# Side-chain choices for a minibinder against anaphase-promoting complex subunit 10

This site asks a binder to deal with exposed backbone, hydrophobic side chains and charged groups lying close together along a set of strands and loops. Covering such a surface displaces water, and any polar group buried in the process needs a new partner. The target is anaphase-promoting complex subunit 10 from Saccharomycetales, and the binder is a 72-residue minibinder.

Target sequence: MSEKPTFTEGLEEVEELGLTDLGSLAHWSVSSHKTGCGVEALRSDDHQLFWQSDGPQPHHLDIHFSKRVSIERVSIYTDYELDESYTPSKIKILAGSGYHDLLEVTEVDLDEPQGWTHLVLDGLREDGVLKTYLLRLLIPANHQHGKDTHLRAVKVYGPRKHMVMDDSIFTFTTPQMFSEQVIR

Starting binder: SDIDMSDYNVFRVRVYQPGKPYPTYVYVLYNDDGSEAYRIEIERDEVGGRSRFIFRIYDADGRLIYYREEIQ

Predicted starting complex, target first:
């Protein structure tokens, strides 16, 4: 039987890789929230805290940088055991220069999650990491057909601080058009 | 009907979820104009001590157009 690949359920791998936490470089906003359960919970290390929506679906979290950043990993903390019908069942990752040019990068289906889901954005062949000004996490659906959603934490990581963040080094074939609005 | 990845700009995401021993690989294939052409998902799990690989391909409208399982 072959050896299983390494999997981390926490943030230990991030610390070992030395990835840069980009969260403090951005303005964070959500589509809606219940009083006391707002966007600040997503930045807290206390996973008992949560953002709770109170508007119509789909719900979203926007992480908006004042300059283009390279994003290597997005980590999302959910807990189906605690949140049941408030637990997202699908999350879409969108990126762009602003609200008017967001394009979907990927989506993930969550299967009764309890802990961190890690989206590792690495290239195939010459592709680099995602480069963008605006990152949106869009939540169109919850488990159990729930209407309002919870997220308990979100981390956004860039490469180690010693890496060059210019997209000309990583690749010319990445979807950098999301960030630069230039089509070859 | 054949999809040649060399015809596209390709972006890969590895998705690790709690309680799953292997990541799902997601490849998003873009046309030269930046529009999404296809999305390919490769999932791995274990059945009876052997690896099962699950391949899914979605078109630009999100419709599943290919599905295959392979046990190794």

All structures here are computer models, and every effect on binding is predicted from them rather than measured. Each trial makes one swap in the incumbent, the best binder so far, and is compared with it.

## 1. F11->N

F11, in the binder's first strand, rests against target V105, L121 and L130. The predicted effect of asparagine is positive, and this variant becomes the incumbent.

N11 hydrogen-bonds to the backbone of target V105 and R125 and touches L124. The pose shifts, and binder K20 gains a salt bridge to target D111. Satisfying backbone groups may matter more here than hydrophobic bulk, though the shift could also contribute.

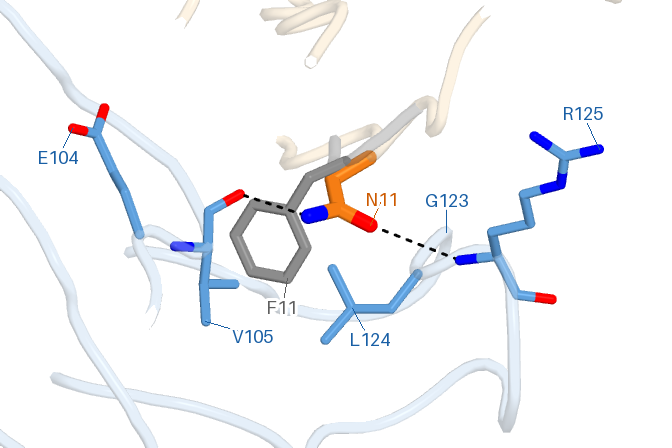
F11->N near target V105, L124 and R125, with the old binder laid onto the new pose, the old side chain gray, the new one orange and target residues blue. Throughout, dashed lines are the polar contacts of just the one model drawn; the text follows the consensus of the predictions, so the two can differ.

## 2. D7->L

D7 sits in a binder loop and has no lasting contact with the target. Leucine is predicted to be harmless but no help, so the incumbent stays. L7 finds no steady partner either, which probably explains why trading charge for hydrophobicity matters so little.

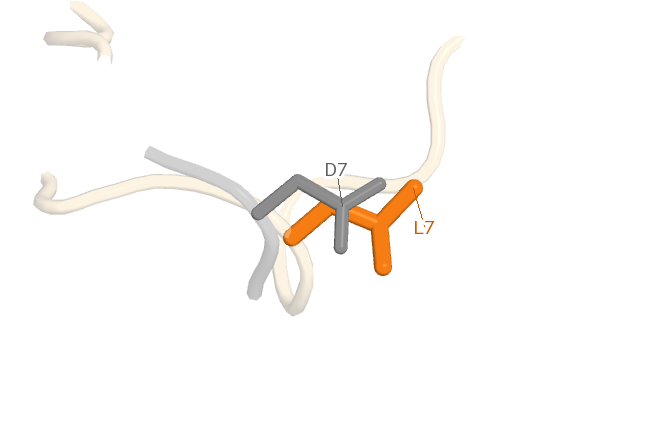
D7->L, with no target residue near enough to be drawn.

## 3. I42->V

In the binder's third strand, I42 leans on target F178. The valine variant is expected to bind about as well and is not kept.

The shorter side chain loses touch with F178. Elsewhere, binder N9 meets target R125 while binder Y30 leaves target V105. Either the F178 contact is worth little alone or these changes offset one another.

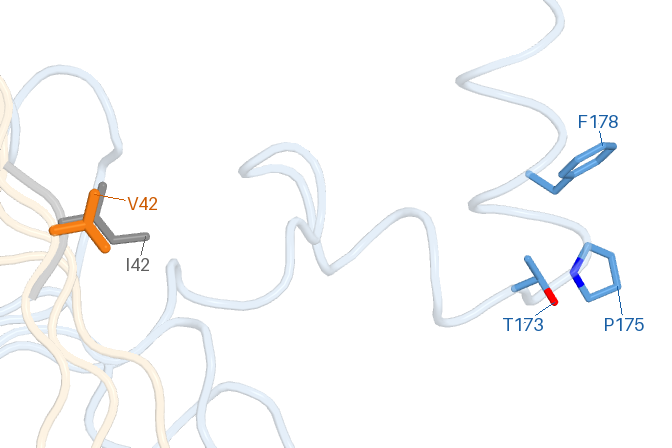
I42->V beside target T173, P175 and F178.

## 4. Q72->S

Q72, the binder's last residue, has no consistent partner on the target. Serine is expected to leave affinity much as it is, and the incumbent stands. S72 is equally unengaged, and a new contact between binder N9 and target R125 brings no evident benefit.

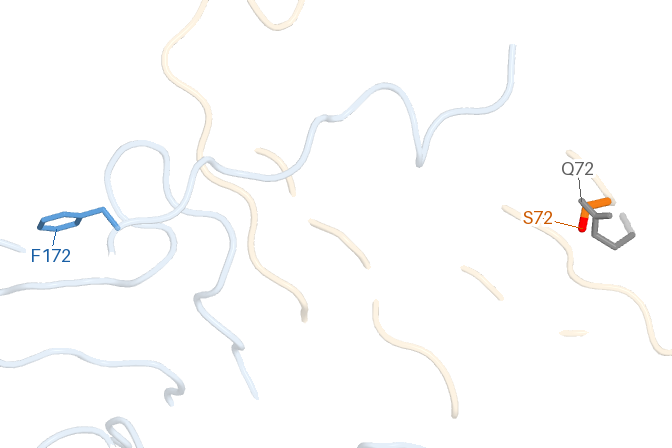
Q72->S with target F172.

## 5. N11->S

Binder N11 hydrogen-bonds to the backbone of target V105 and R125 while lying against L124. With serine, the design is expected to be a weaker binder, so asparagine remains.

S11 still touches L124 but makes neither hydrogen bond. Binder Y30 also loses its packing against target E104 and V105, and binder R39 its salt bridge to target D109. Polarity alone seems insufficient: the polar group probably has to be held where it can meet the backbone.

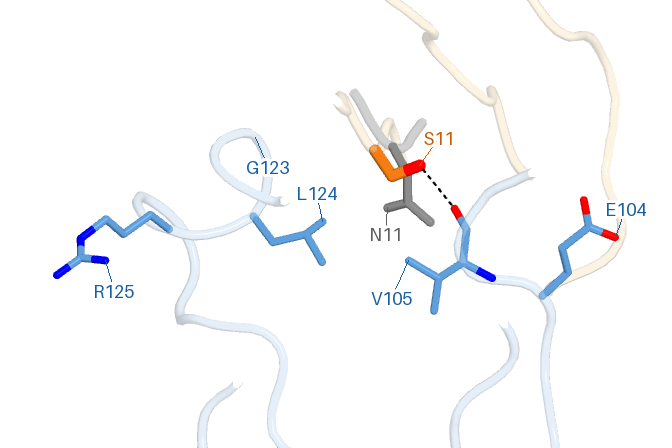
N11->S among target V105, L124 and R125.

## 6. Y30->F

Y30, in the binder's second strand, lies against target E104 and V105 and hydrogen-bonds to E104 and the backbone of T106. Removing its hydroxyl is predicted to be helpful, and F30 joins N11 in the incumbent.

F30 keeps only the contact with E104, while binder N9 picks up target R125. The contacts do not readily explain the gain. One possibility is that the hydroxyl's hydrogen bonds fail to repay the cost of taking it out of water.

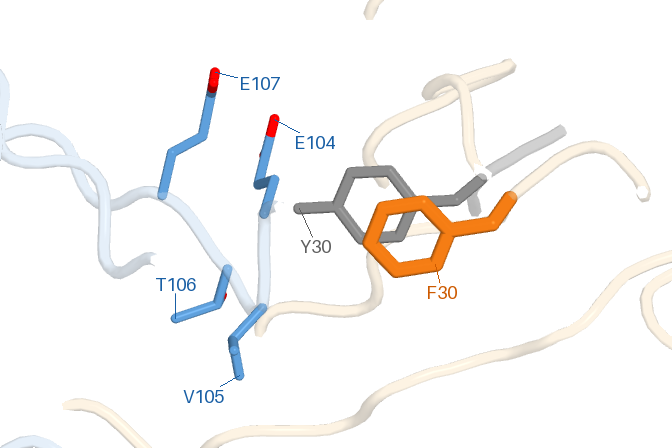
Y30->F alongside target E104, V105, T106 and E107.

## 7. E41->F

E41, in the binder's third strand, holds a negative charge close to that of target D109. Phenylalanine is expected to reduce affinity, and the swap is dropped.

F41 settles against target E107, and the pose shifts. Binder V15 loses target L119, binder V28 loses target T106, and binder F30 moves from target E104 to R125, while binder R39 gains a salt bridge to target E104. The disturbed packing plausibly costs more than removing the repulsion saves.

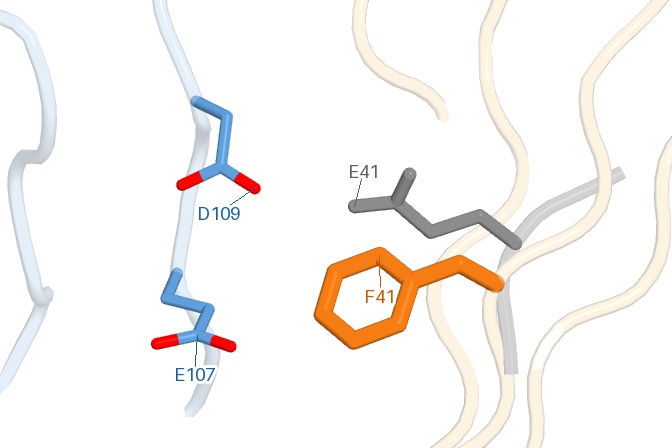
E41->F next to target E107 and D109.

## 8. E36->K

Binder E36 sits in a loop near two other carboxylates, target E104 and E107. Reversing its charge is expected to enhance affinity, and K36 is carried forward with N11 and F30.

K36 forms salt bridges with both glutamates and lies along E104, and binder F55 gains a contact with target M177. Turning repulsion into attraction is the likely benefit, apparently enough to outweigh the nearby positive charge of target K92.

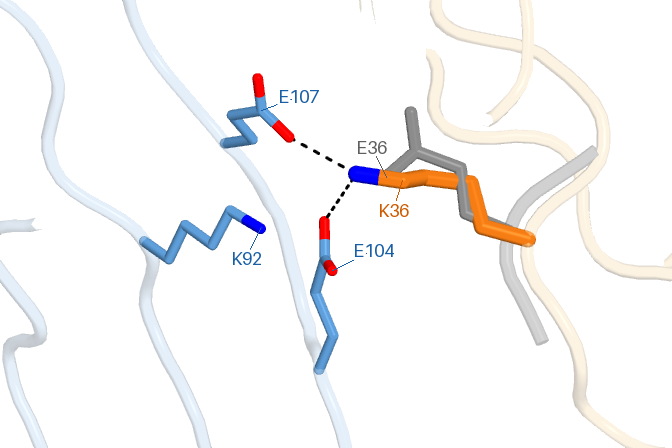
E36->K near target K92, E104 and E107, with the old binder laid onto the new pose.

## 9. F55->W

F55, in the binder's fourth strand, touches M177 in a target helix. The predicted effect of tryptophan is neutral, leaving the incumbent in place. Despite its larger ring, W55 holds no steady contact, which suggests that the M177 contact contributes little.

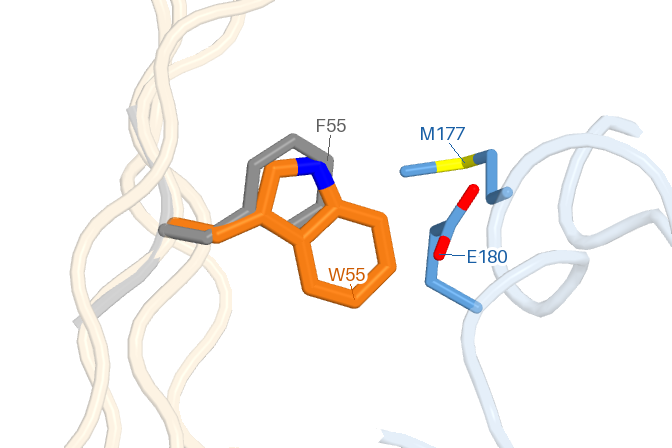
F55->W beside target M177 and E180.

## 10. N9->D

N9, in the binder's first strand, lies against target R125. Aspartate makes no appreciable difference to predicted binding and is not adopted.

D9 only grazes R125, and binder F55 parts from target M177. No salt bridge forms, so the opposite charges may be too loosely positioned to help.

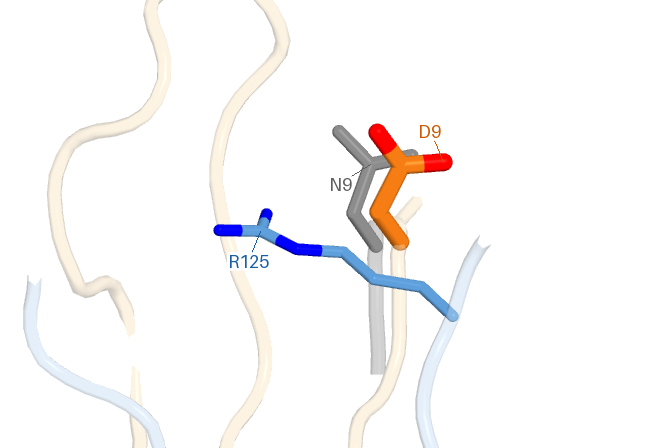
N9->D with target R125.

## 11. N11->F

This swap puts the starting residue into the current incumbent, whose N11 links the backbone of target V105 and R125 and contacts L124. It is predicted to be very harmful, and N11 stays.

F11 again nestles against target V105, L121 and L130, without the hydrogen bonds. The pose shifts, and binder R12 changes its backbone partner from target G123 to D122. Binder M5 and N9 lose target F178 and R125, respectively, while binder F30 gains target L103. As in trial 1, the ring seems to favor a poorer alignment of the strand.

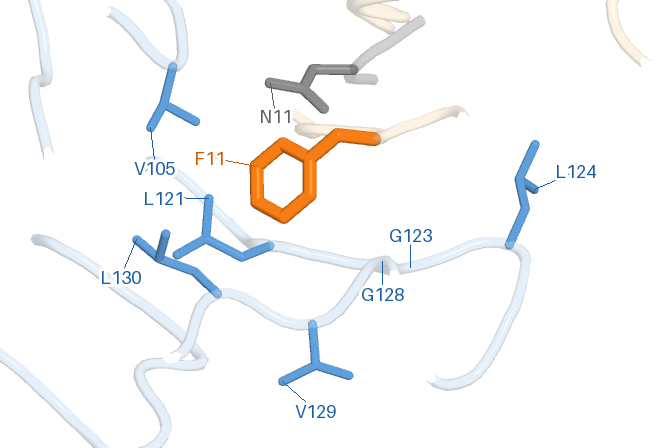
N11->F among target V105, L121, L124 and L130.

## 12. N11->T

Threonine replaces the binder amide that touches target L124 and bonds to the backbone of V105 and R125. The variant is expected to be a comparable binder, and the incumbent is unchanged.

T11 keeps the V105 hydrogen bond, lacks the one to R125, and touches both V105 and L124. Binder R12 moves its backbone pairing from target G123 to L124, and binder N9 leaves target R125. Threonine's extra methyl group may supply packing and orient the hydroxyl in a way serine cannot.

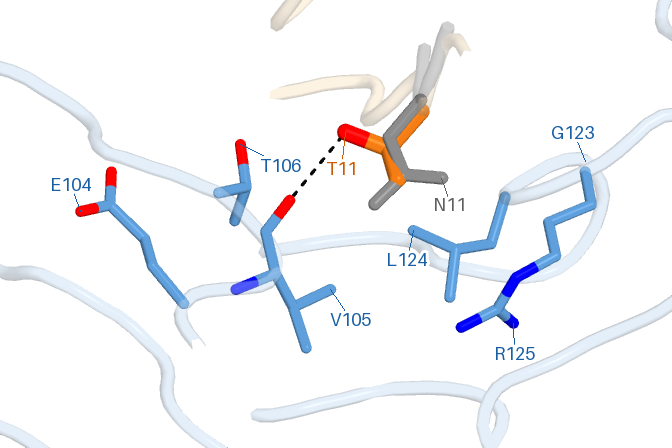
N11->T near target V105, G123, L124 and R125.

## 13. P18->V

P18, in the loop after the binder's first strand, fits against target P113, Q114, G115 and W116. Valine is predicted to be neither helpful nor harmful, so proline is retained.

V18 touches target E9 and W116 and forms a backbone hydrogen bond with W116, plausibly using the NH that proline lacks. The pose shifts, and binder Q17 meets target P113 but loses its hydrogen bonds to the backbone of D109 and D111. Binder M5 also leaves target F178. Gains and losses appear to cancel.

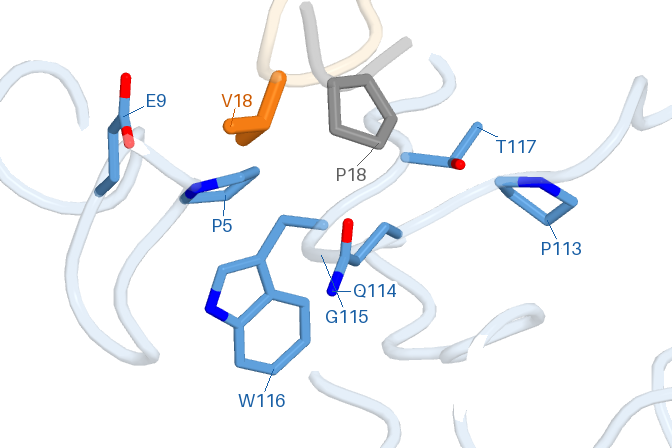
P18->V beside target E9, P113, Q114, G115 and W116.

## 14. Y27->R

Y27, in the binder's second strand, contacts target F178. Expected affinity is about the same with arginine, and the swap is set aside.

R27 has no stable partner. Binder M5 loses target F178, and binder N9 and N11 lose their respective contact and hydrogen bond with target R125. That these losses are tolerated suggests none is essential.

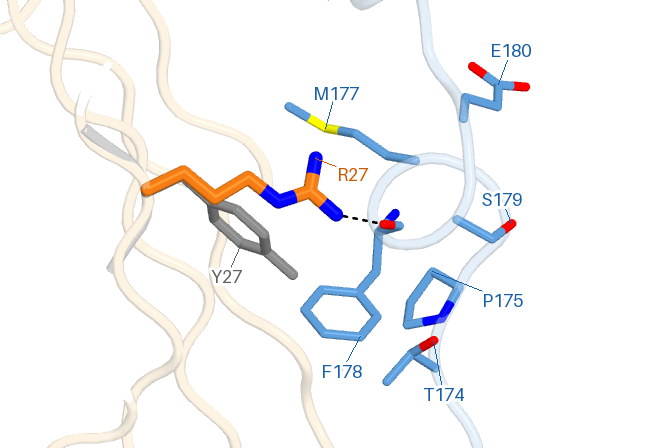
Y27->R near target P175, M177, F178 and E180.

## 15. P18->T

Threonine takes the place of binder P18, which covers the target stretch from P113 to W116. The predicted effect is negligible, and the incumbent keeps proline.

T18 touches target E9 and G115 and bonds to the W116 backbone through both its main chain and its side chain. Binder Q17 again gives up its bonds to target D109 and D111, and binder V15 loses target V108. As with valine, this looks like an even trade.

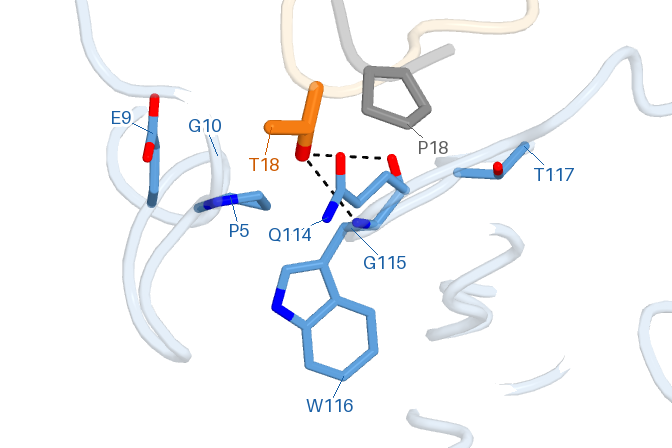
P18->T beside target E9, G115 and W116.

## 16. N11->D

Binder N11, against target L124 and bonded to the V105 and R125 backbone, is exchanged for a charged residue of almost the same shape. The predicted effect is strongly negative, and asparagine is kept.

D11 retains the L124 contact and the R125 hydrogen bond and adds a salt bridge to R125, but the V105 bond disappears. Aspartate's side chain cannot donate a hydrogen bond, and its charge may be costly to bury. Across all the residues tried here, the favored two, asparagine and threonine, are those that bond to V105.

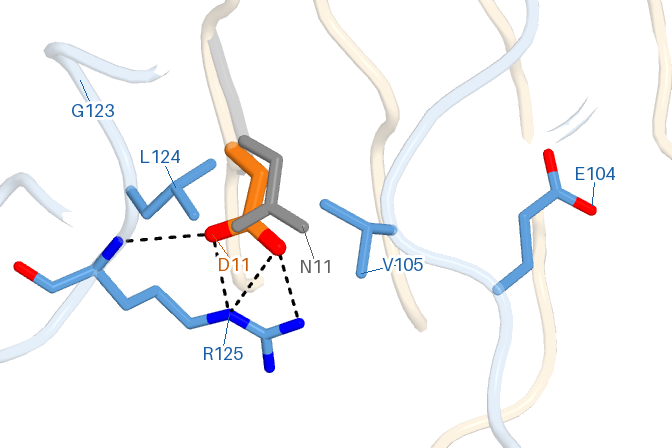
N11->D among target E104, V105, L124 and R125.

## 17. I3->L

I3, in the binder's opening loop, pairs backbone to backbone with target I183. Leucine is expected to neither enhance nor reduce affinity, and the incumbent holds. L3 makes the same hydrogen bond, which presumably depends little on how the side chain branches.

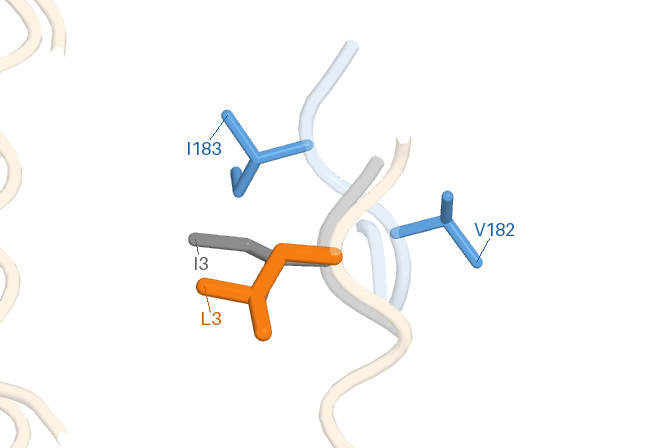
I3->L next to target V182 and I183.

## The best design and what this target wants

The best design of the series carries F11->N, Y30->F and E36->K, and is expected to be a much stronger binder than the start. Its interface is modelled with confidence.

Final binder: SDIDMSDYNVNRVRVYQPGKPYPTYVYVLFNDDGSKAYRIEIERDEVGGRSRFIFRIYDADGRLIYYREEIQ

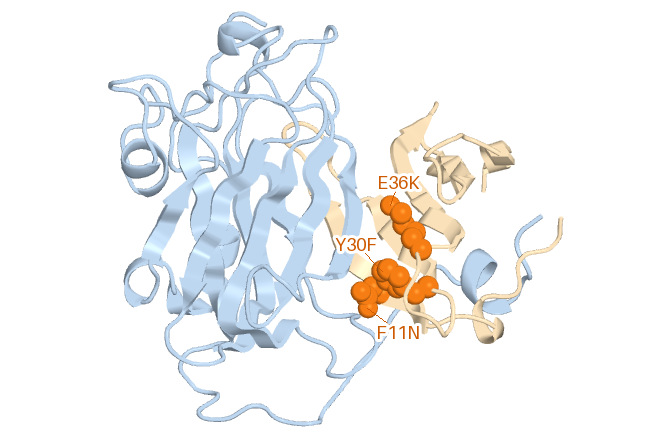
The whole final complex, with the target pale blue, the binder pale orange and the side chains that differ from the start as orange spheres.

The predictions favor a binder whose first strand pairs with the target's backbone: binder R12, R14 and Y16 bond to target G123, V120 and H118. Between them, binder V13 and V15 cover target T106, V108, L119 and L121, and both arginines form salt bridges to target D122. These positions are not varied, so their importance is inferred from the structure. A second, largely hydrophobic patch around target M177, F178 and I183 tolerates the single swaps tried at binder positions 3, 27, 42 and 55.

The clearest predicted preference is at binder position 11, for a compact, neutral donor that reaches the target V105 backbone, either asparagine or threonine. Position 30 favors phenylalanine over tyrosine, and position 36 favors a positive side chain facing target E104 and E107. The predictions argue against phenylalanine, aspartate or serine at position 11, and against phenylalanine at position 41, where removing a like-charge pair comes with a shifted pose and lost packing.